# Fitting a minibinder to an SseB N-terminal domain

A surface that mixes oily side chains with charged ones poses a chemical problem: a binder must shield the former from water without stranding the latter. The target here, an SseB protein N-terminal domain-containing protein from Geobacteraceae, offered such a surface, with aliphatic and aromatic residues set among lysines, aspartates and glutamates. Nothing was measured: the structures and all shifts in binding came from a computational model that judged predicted interfaces.

Target sequence: MTKLDEALVELRQNMDDPKCQSKYYDLFLNASFFVPTWEEEQDPTQEVAPEGENRVAPLILEYEGNDYLLLFDTLERLNGWAKKEVTYVEVPGHVLAATSADPLHWALNVETEFAKPFIPAEIAWLKEVVEQCEKQATGKGA

Starting binder: QSFVSEEAARKREAAVRESLSESTLERLIRAYREAADDDDVRFRYLFRRLSERGARRYYEWFRKLLAQ

Predicted complex (target, then binder):
Amino acid sequence: MTKLDEALVELRQNMDDPKCQSKYYDLFLNASFFVPTWEEEQDPTQEVAPEGENRVAPLILEYEGNDYLLLFDTLERLNGWAKKEVTYVEVPGHVLAATSADPLHWALNVETEFAKPFIPAEIAWLKEVVEQCEKQATGKGA
Amino acid sequence: QSFVSEEAARKREAAVRESLSESTLERLIRAYREAADDDDVRFRYLFRRLSERGARRYYEWFRKLLAQ
């Protein structure tokens, strides 16, 4: 179990406790996540793009009209879900939040006991939290 | 680094509660596994094929993320 998993278990048992909420989301925002990717096939009728123009796409699954970005907090979990090694990018949680797209959901650690969806309202709140911290850290920007 | 105060957490309690009560990820994975007849090769092909629409919708966002 990771620290994030332990905090999730506590949060599930104490959903109304602001201390459990603060602990879980702080751990998330300070952690790094593996986002599985793949290269899109190039159109065979197009000329070959200039060197280095590979189209790397994230793995996003559609379910019941919503889009879910897959995230994993360990490579073991990513590879366990994929059943093989796959390509990925590693992104800090606060970067995911600060750059987040609406109405994209996140799906953390699927096929584990510690899987958790993140819904758009939750993600928008995390974005606001990160933006406020960044303003305070650079408040001398006047 | 501390991002989330207890006060901030209280303001968003409803969204937290909703996300924690969902069995959506279990249903999502089960639906995809069933569509692939529990075959790992088909499962991976199905995921790749179905993710193309979502990837196109969020590709510009993803390029910005990678530029960070």
């Amino acid at each position: 179990m990771t620290k994030l998993d332990e905090a999730l278990v506590e949060l599930r048992q104490n959903m109304d406790d602001p201390k459990c909420q603060s602990k879980y989301y702080d751990l998330f925002l300070n952690a790094s996540f593996f986002v599985p990717t793949w290269e899109e096939e190039q159109d065979p009728t197009q000329e070959v793009a200039p060197e280095g123009e590979n189209r790397v796409a994230p793995l996003i699954l559609e379910y019941e009209g919503n889009d879910y970005l897959l995230l994993f907090d360990t490579l073991e979990r990513l590879n366990g879900w994929a059943k093989k090694e796959v390509t990925y990018v590693e992104v800090p949680g606060h970067v995911l939040a600060a750059t987040s797209a609406d109405p994209l959901h996140w799906a953390l650690n699927v096929e584990t006991e510690f899987a958790k969806p993140f819904i758009p309202a939750e993600i928008a709140w995390l974005k606001e939290v990160v933006e406020q911290c960044e303003k305070q850290a650079t408040g001398k920007g006047a | 680094q501390s991002f989330v105060s207890e006060e901030a957490a209280r303001k968003r309690e409803a969204a937290v509660r909703e996300s924690l009560s969902e069995s959506t990820l279990e249903r999502l994975i089960r639906a995809y596994r069933e569509a692939a007849d529990d075959d790992d090769v088909r499962f991976r092909y199905l995921f790749r094929r179905l993710s193309e629409r979502g990837a196109r919708r969020y590709y510009e966002w993803f390029r910005k993320l990678l530029a960070q």

The 68-residue binder had an N-terminal loop followed by three helices. Each round made changes to the binder and compared the result with the baseline, the best design up to that point.

## Helix 2 and the target's strands

Round 1 tried L25A, which would seem to have lowered predicted affinity. The binder's L25, in helix 2, had nestled among target Y68, A107, A115, K116 and P117. The variant could not be placed reliably, so its contacts were unknown, but a methyl group was probably too small to cover this patch.

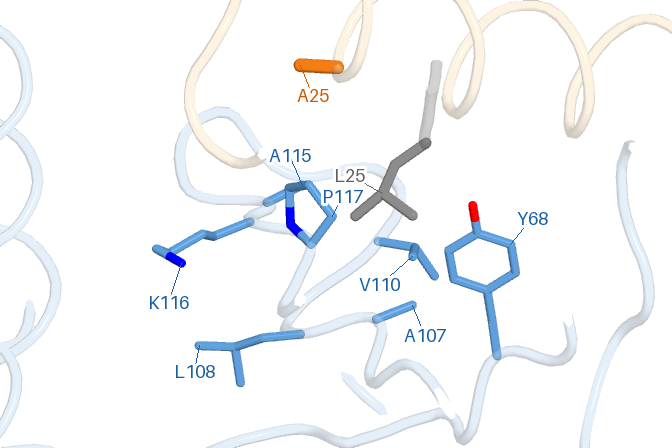
L25A, overlaid on the earlier pose, near target Y68, A107 and P117, with the old side chain gray, the new one orange and target residues blue. In every panel, a dashed line is a polar contact in that particular model; some don't hold up in repeat predictions, and the text doesn't count them.

In round 2, L28W probably left the binder holding less tightly, by the model's estimate. The leucine had rested against target Y63 and Y68. Again no trustworthy pose emerged; the rigid indole may have been too bulky beside those rings.

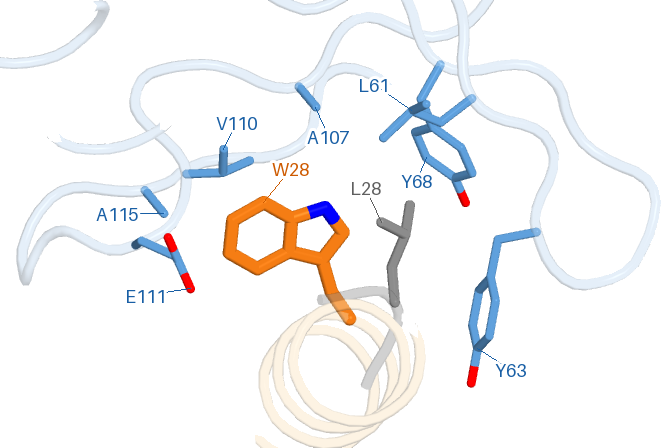
L28W, overlaid on the earlier pose, near target L61, Y63 and Y68.

## Helix 3 and the flanks of helix 1

Round 3, A55R, basically pushed predicted binding nowhere. The alanine in helix 3 had only grazed target A57, P58 and I60, and the arginine merely brushed target E40. Opposite charges were close, but no steady salt bridge formed, and alanine stayed.

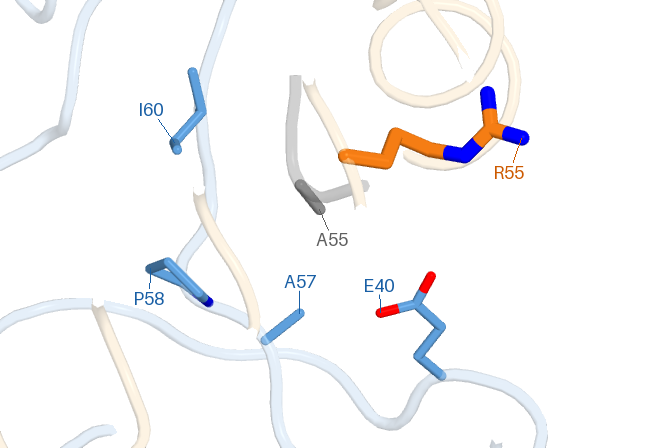
A55R with target E40, A57, P58 and I60.

Relative to the baseline, E22D in round 4 strengthened the modelled association and was kept. In the loop before helix 2, the glutamate had skimmed target P117, while the aspartate had no lasting partner. Nearby, binder L28 and Y32 reached target V110. The shorter side chain may have helped helix 2 settle, though its own contacts did not explain the gain.

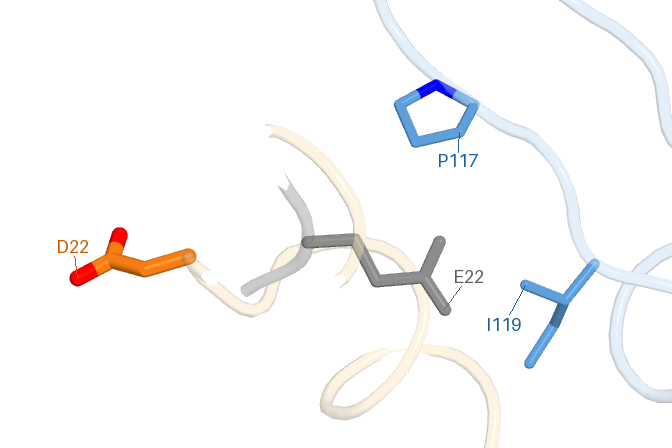
E22D near target P117 and I119.

Round 5 examined S19Y+F43M+Y45F, and the prediction was a loss against the baseline. Binder S19, in helix 1, had hydrogen-bonded to target K116 and E122; tyrosine gave up those bonds to lie against I119, A121 and E122. In helix 3, F43 had touched target L59, W81, A82, K84 and V86, of which methionine retained only W81. Position 45 stayed out of the interface. Either the lost bonds or the lost ring could have been responsible.

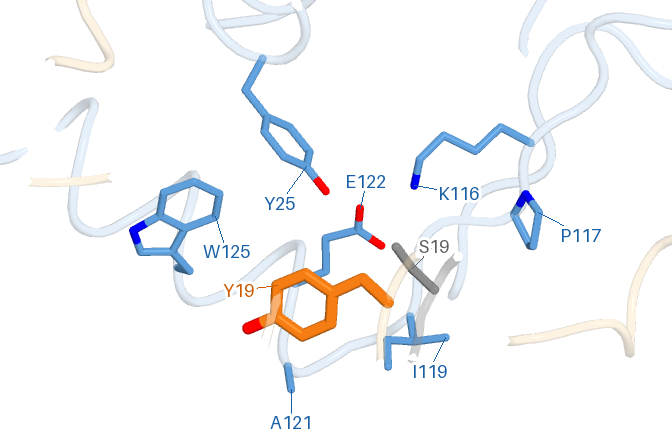
S19Y among target K116, I119, A121 and E122.

It would seem that E7A+R12P+L50M, in round 6, raised predicted affinity, and this became the baseline. In helix 3, L50 had lacked a steady partner, whereas methionine reached target I60, L61 and W81. In the binder's loop, P12 kept arginine's contact with target W125 but lost its salt bridge to E128, and position 7 engaged nothing either way. A flexible chain finding a hydrophobic patch was an appealing explanation, but L50M was never tested alone.

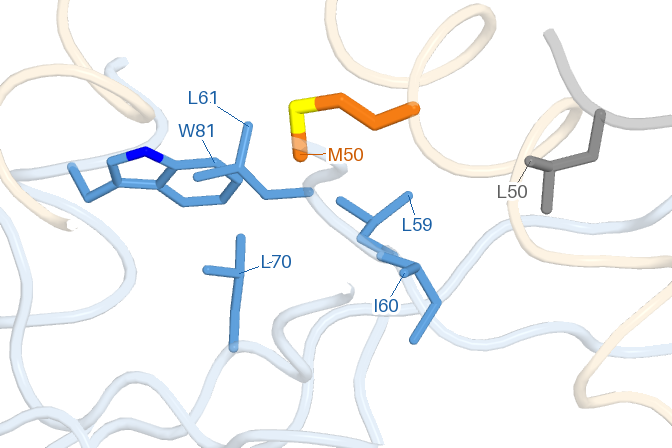
L50M with target I60, L61 and W81, the old binder overlaid on the new pose.

## Aromatic rings across the interface

Round 7, Y58F, probably loosened binding, according to the prediction. The tyrosine in helix 3 had lain against target I60, D67, A101 and L104 and hydrogen-bonded to D67. Phenylalanine touched P58, I60 and L104 but could not make that bond. Since only a hydroxyl had been removed, this suggested that the site favored a ring with a polar tip.

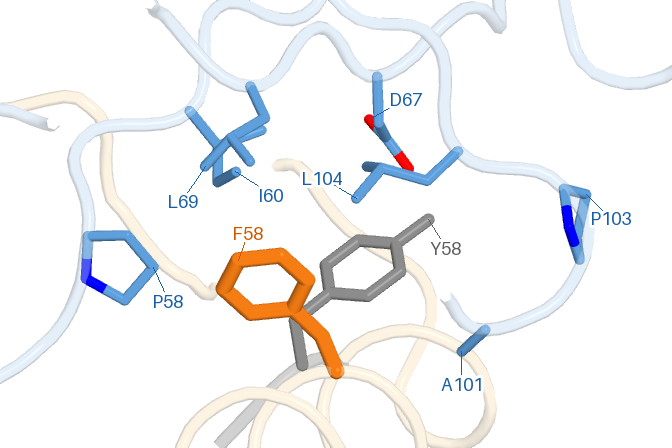
Y58F with target P58, I60, D67 and L104.

In round 8, F3Y+A15E+L20A basically pushed computed binding downward. In the loop, Y3 kept phenylalanine's contacts with target L29, N30, H94, V130 and C133. In helix 1, binder position 15 exchanged target E122 for I119 while retaining A121. Binder A20 still touched target L11 and M15 and added a backbone hydrogen bond to target R12. The contacts gave no clear cause, although an acid near E122 or less nonpolar bulk at position 20 might have hurt.

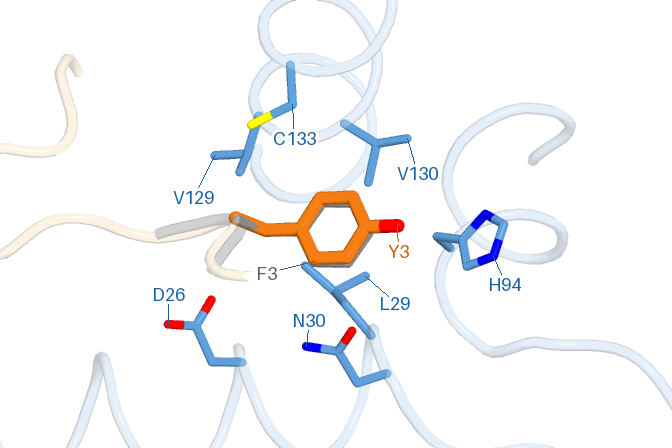
F3Y with target L29, N30, H94, V130 and C133.

Relative to the baseline, round 9's Y32K+Y58I+Y59D greatly weakened the predicted association. In helix 2, K32 replaced a ring contact with target E111 by a salt bridge. In helix 3, I58 kept target L104 and touched P58, but lost I60, A101 and the D67 hydrogen bond. Binder D59 paired with target R55, where tyrosine had rested, but also approached the like charge of E40. The new salt bridges apparently could not compensate for the missing tyrosines.

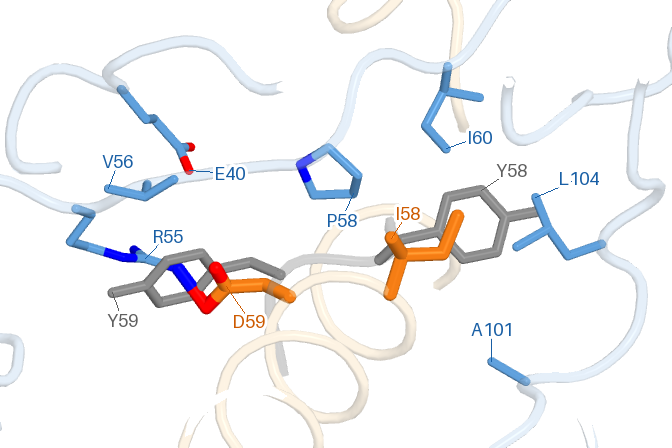
Y58I and Y59D with target E40, R55, P58, I60 and L104.

Round 10 examined L28F, and the computed result was a loss. The leucine now touched target Y68, A107, V110 and P117; phenylalanine kept these and added A115 and K116. However, binder F47 in helix 3 came away from target W81 and V86. Like tryptophan, the ring may have been too large to let the rest of the binder sit well. More local contact did not mean a better design.

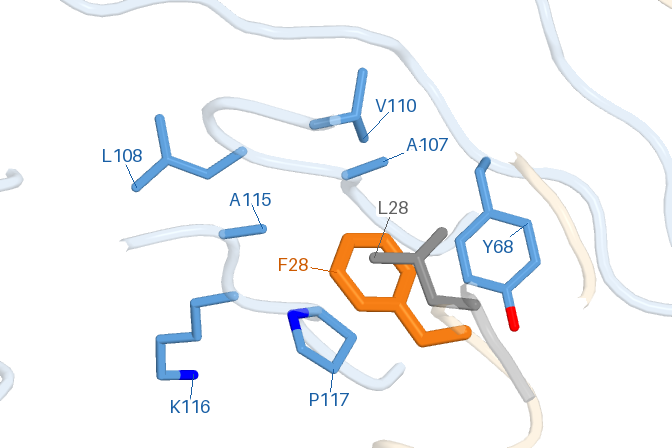
L28F among target Y68, A107, V110, A115 and P117.

## The N-terminal loop and helix 3

It would seem that R10P+R44D, in round 11, left predicted affinity where it was, so neither was kept. Proline at binder position 10 lost a backbone hydrogen bond to target W125, while binder A9 gained one. In helix 3, D44 turned a glancing approach to target K84 into a salt bridge. Such pairs often bring little when water competes for both charges.

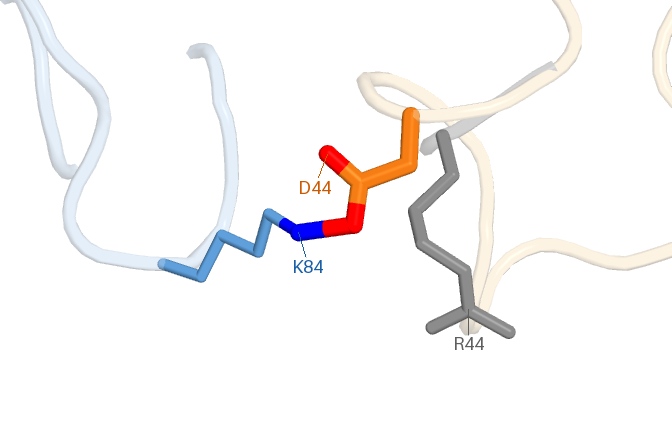
R44D with target K84.

In round 12, S2I+S5D+W61Y probably left the binder just as tightly bound in the model, and the baseline stood. Binder I2 traded a hydrogen bond to target D26 for contact with H94 and a backbone bond to N30. Binder D5 hydrogen-bonded to target S22, which serine had only grazed. In helix 3, Y61 stayed against target S100, A101 and L104 but lost L69 and tryptophan's bond to the T99 backbone. Binder F3 also shed contacts, so gains and losses may have cancelled.

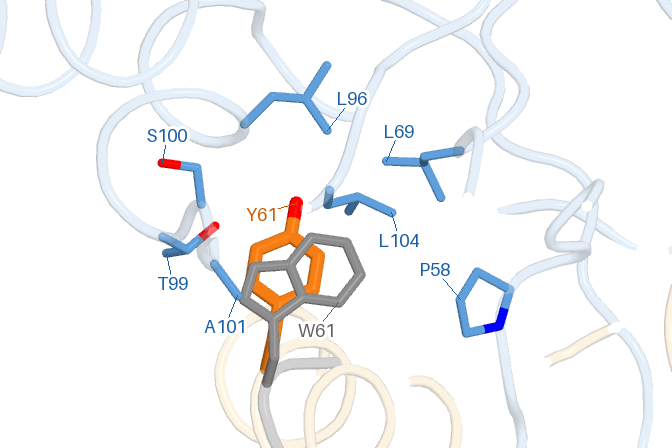
W61Y with target L69, T99, S100, A101 and L104.

Round 13, S2R+F47Y, basically pushed predicted binding upward, and both changes were carried forward. Binder R2 gave up serine's bond to target D26 and only brushed N30. In helix 3, Y47 kept target L59 but turned from W81, A82 and V86 toward W38. Meanwhile, binder R10 gained side-chain contact with target W125 and a salt bridge to E128. The benefit may have been indirect and could not be assigned to either change.

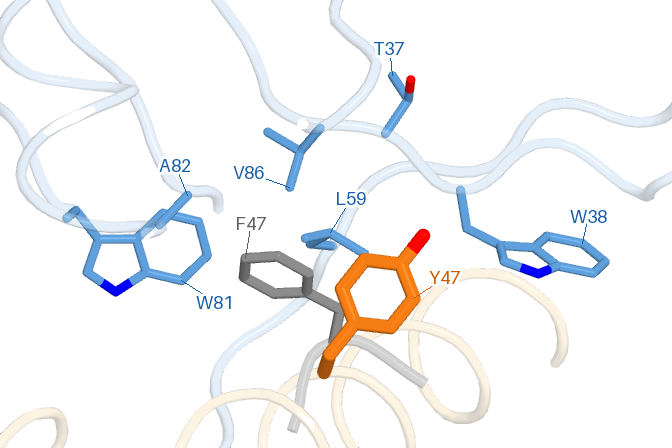
F47Y with target W38, L59, W81, A82 and V86.

Relative to the baseline, R10H+K11A+F43Y in round 14 weakened the modelled association. Binder H10 left target W125 and E128 for P18, while A11 settled against W125, which lysine had hardly reached. Binder Y43 kept target K84 but lost A82. The backbone hydrogen bond between binder M50 and target I60 also disappeared, so the cost may have been spread over both regions.

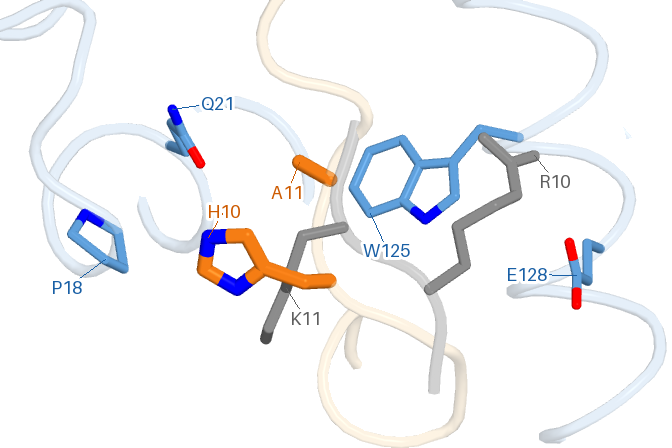
R10H and K11A with target P18, Q21, W125 and E128.

Round 15 examined D39P+F43Q, and the prediction was a loss against the baseline. Binder position 39, early in helix 3, had no steady partner before or after. Phenylalanine had lain against target A82 and K84, but glutamine scarcely reached K84, and the bond from binder M50 to target I60 vanished again. Losing the ring, or constraining the backbone with proline, may have unsettled this helix.

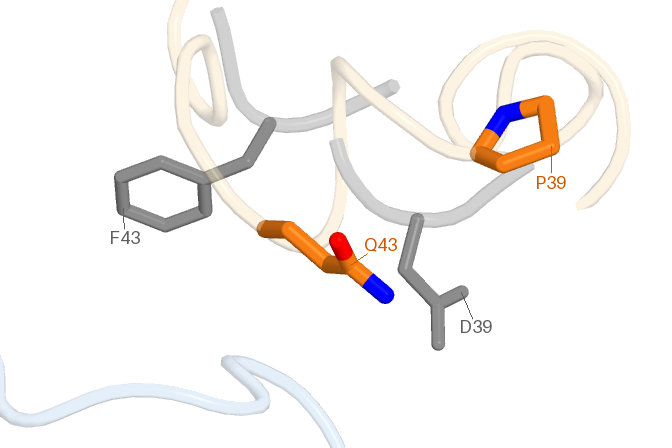
F43Q and D39P, the old binder overlaid on the new pose, with no target residue near enough to draw.

## The three helices and the N-terminus

It would seem that V16P+R57L+L65R, in round 16, left predicted affinity far lower. Binder V16 had touched target Y25, binder R57 had paired with target D67, and binder L65 had met target V91 and L96. The variant had no dependable pose, but each change carried a plausible cost: proline inside helix 1, a lost salt bridge, and a charge facing nonpolar residues.

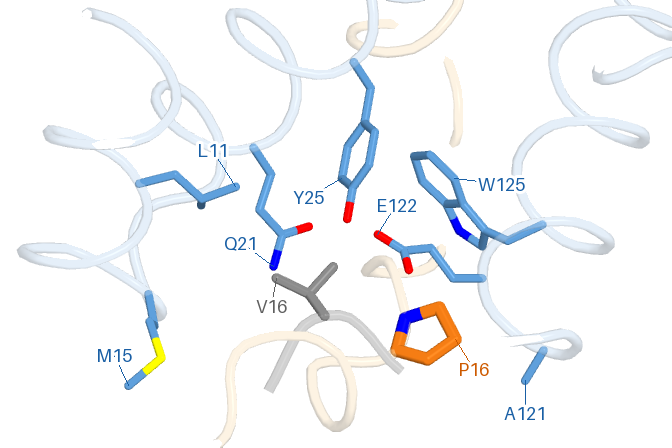
V16P near target L11, M15, Q21 and Y25.

In round 17, T24I+L28I+I29V probably tightened binding, as modelled, and became the baseline. All lay in helix 2. Binder I24 added target Y63 to threonine's contact with P117. Binder I28 kept target Y68 but moved from A107, V110 and P117 to L61 and Y63, while binder L25 picked up A107 and V110. V29 reached target E111, where isoleucine had lacked a partner. Compact, branched side chains seemed to fit well together here, though none was isolated.

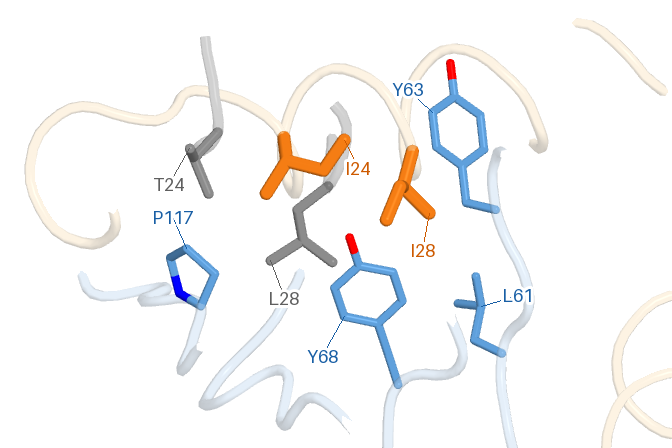
L28I and T24I with target L61, Y63, Y68 and P117, the old binder overlaid on the new pose.

Round 18, F43Q+Y45L+S51I, basically pushed computed binding downward. Glutamine lost phenylalanine's contacts with target W81, A82, K84 and V86. Binder position 45 remained unengaged, and I51 touched target W38 as serine had. Binder Y32 also lost its hydrogen bonds to target W81 and E111. Every variant replacing F43 had fared worse, which implicated that ring, although other changes always accompanied it.

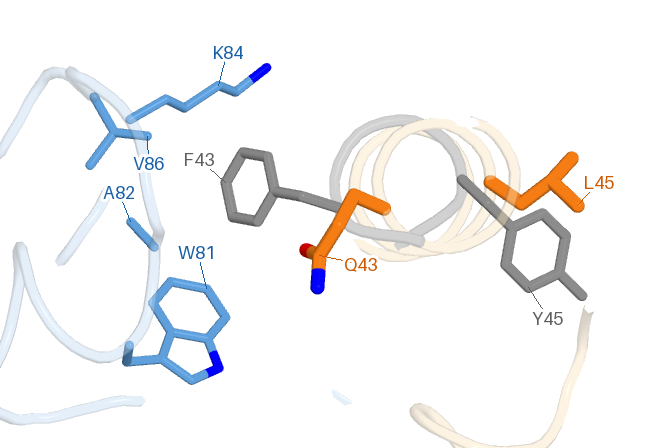
F43Q and Y45L with target W81, A82, K84 and V86.

Relative to the baseline, F3Y alone in round 19 did not appreciably alter the predicted association and was not kept. The ring held its place against target L29, N30, H94, V130 and C133 and added a hydrogen bond to E134, perhaps no better than one with water. This hinted that round 8's loss came from the other changes, though the baseline had since moved.

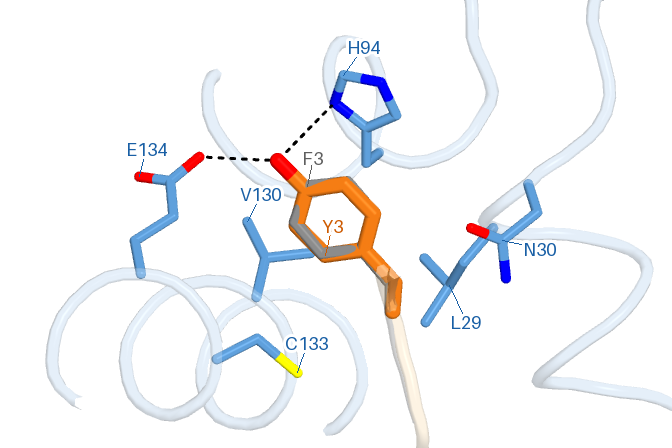
F3Y with target L29, H94, V130, C133 and E134.

## The interface as a whole

The best design was that of round 17, carrying S2R+E7A+R12P+E22D+T24I+L28I+I29V+F47Y+L50M. It had a confidently modelled interface and was predicted to bind far better than the start.

Final binder: QRFVSEAAARKPEAAVRESLSDSILERIVRAYREAADDDDVRFRYLYRRMSERGARRYYEWFRKLLAQ

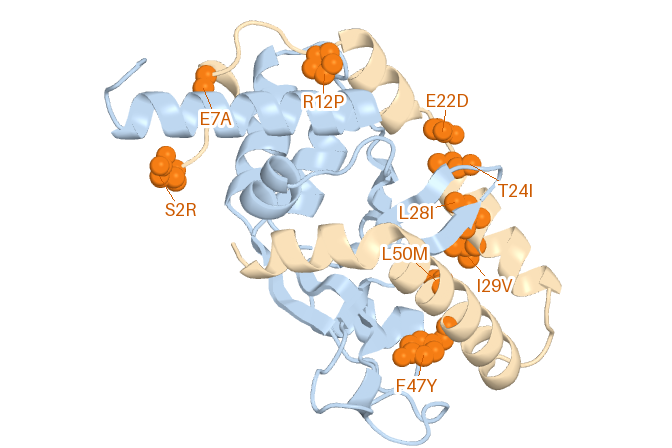
The final complex, with the target pale blue, the binder pale orange and side chains that differ from the start as orange spheres.

In helix 2, the predictions favored medium-sized aliphatic side chains: leucine at binder position 25 against target A107, V110 and P117, and isoleucines at 24 and 28 beside target Y63. The shorter aspartate was preferred just upstream, at position 22.

In helix 3, they favored tyrosine at 58, with its hydroxyl on target D67. With less certainty, they favored phenylalanine at 43 and methionine at 50 around target W81, and tyrosine at 47 near W38. Binder F62 and L65 covered the target's nonpolar surface around V89 and V91, though neither was tested alone.

Toward the N-terminus, binder position 3 accepted phenylalanine or tyrosine against target L29, H94 and V130. The better designs also kept binder V16 against target Y25 and the small, polar S19 between target K116 and E122.

The predictions argued against alanine at binder position 25, aromatic rings at 28 and removal of the hydroxyl at 58. More tentatively, they disfavored proline within helix 1, a charge at 65 and trading interface tyrosines for salt bridges.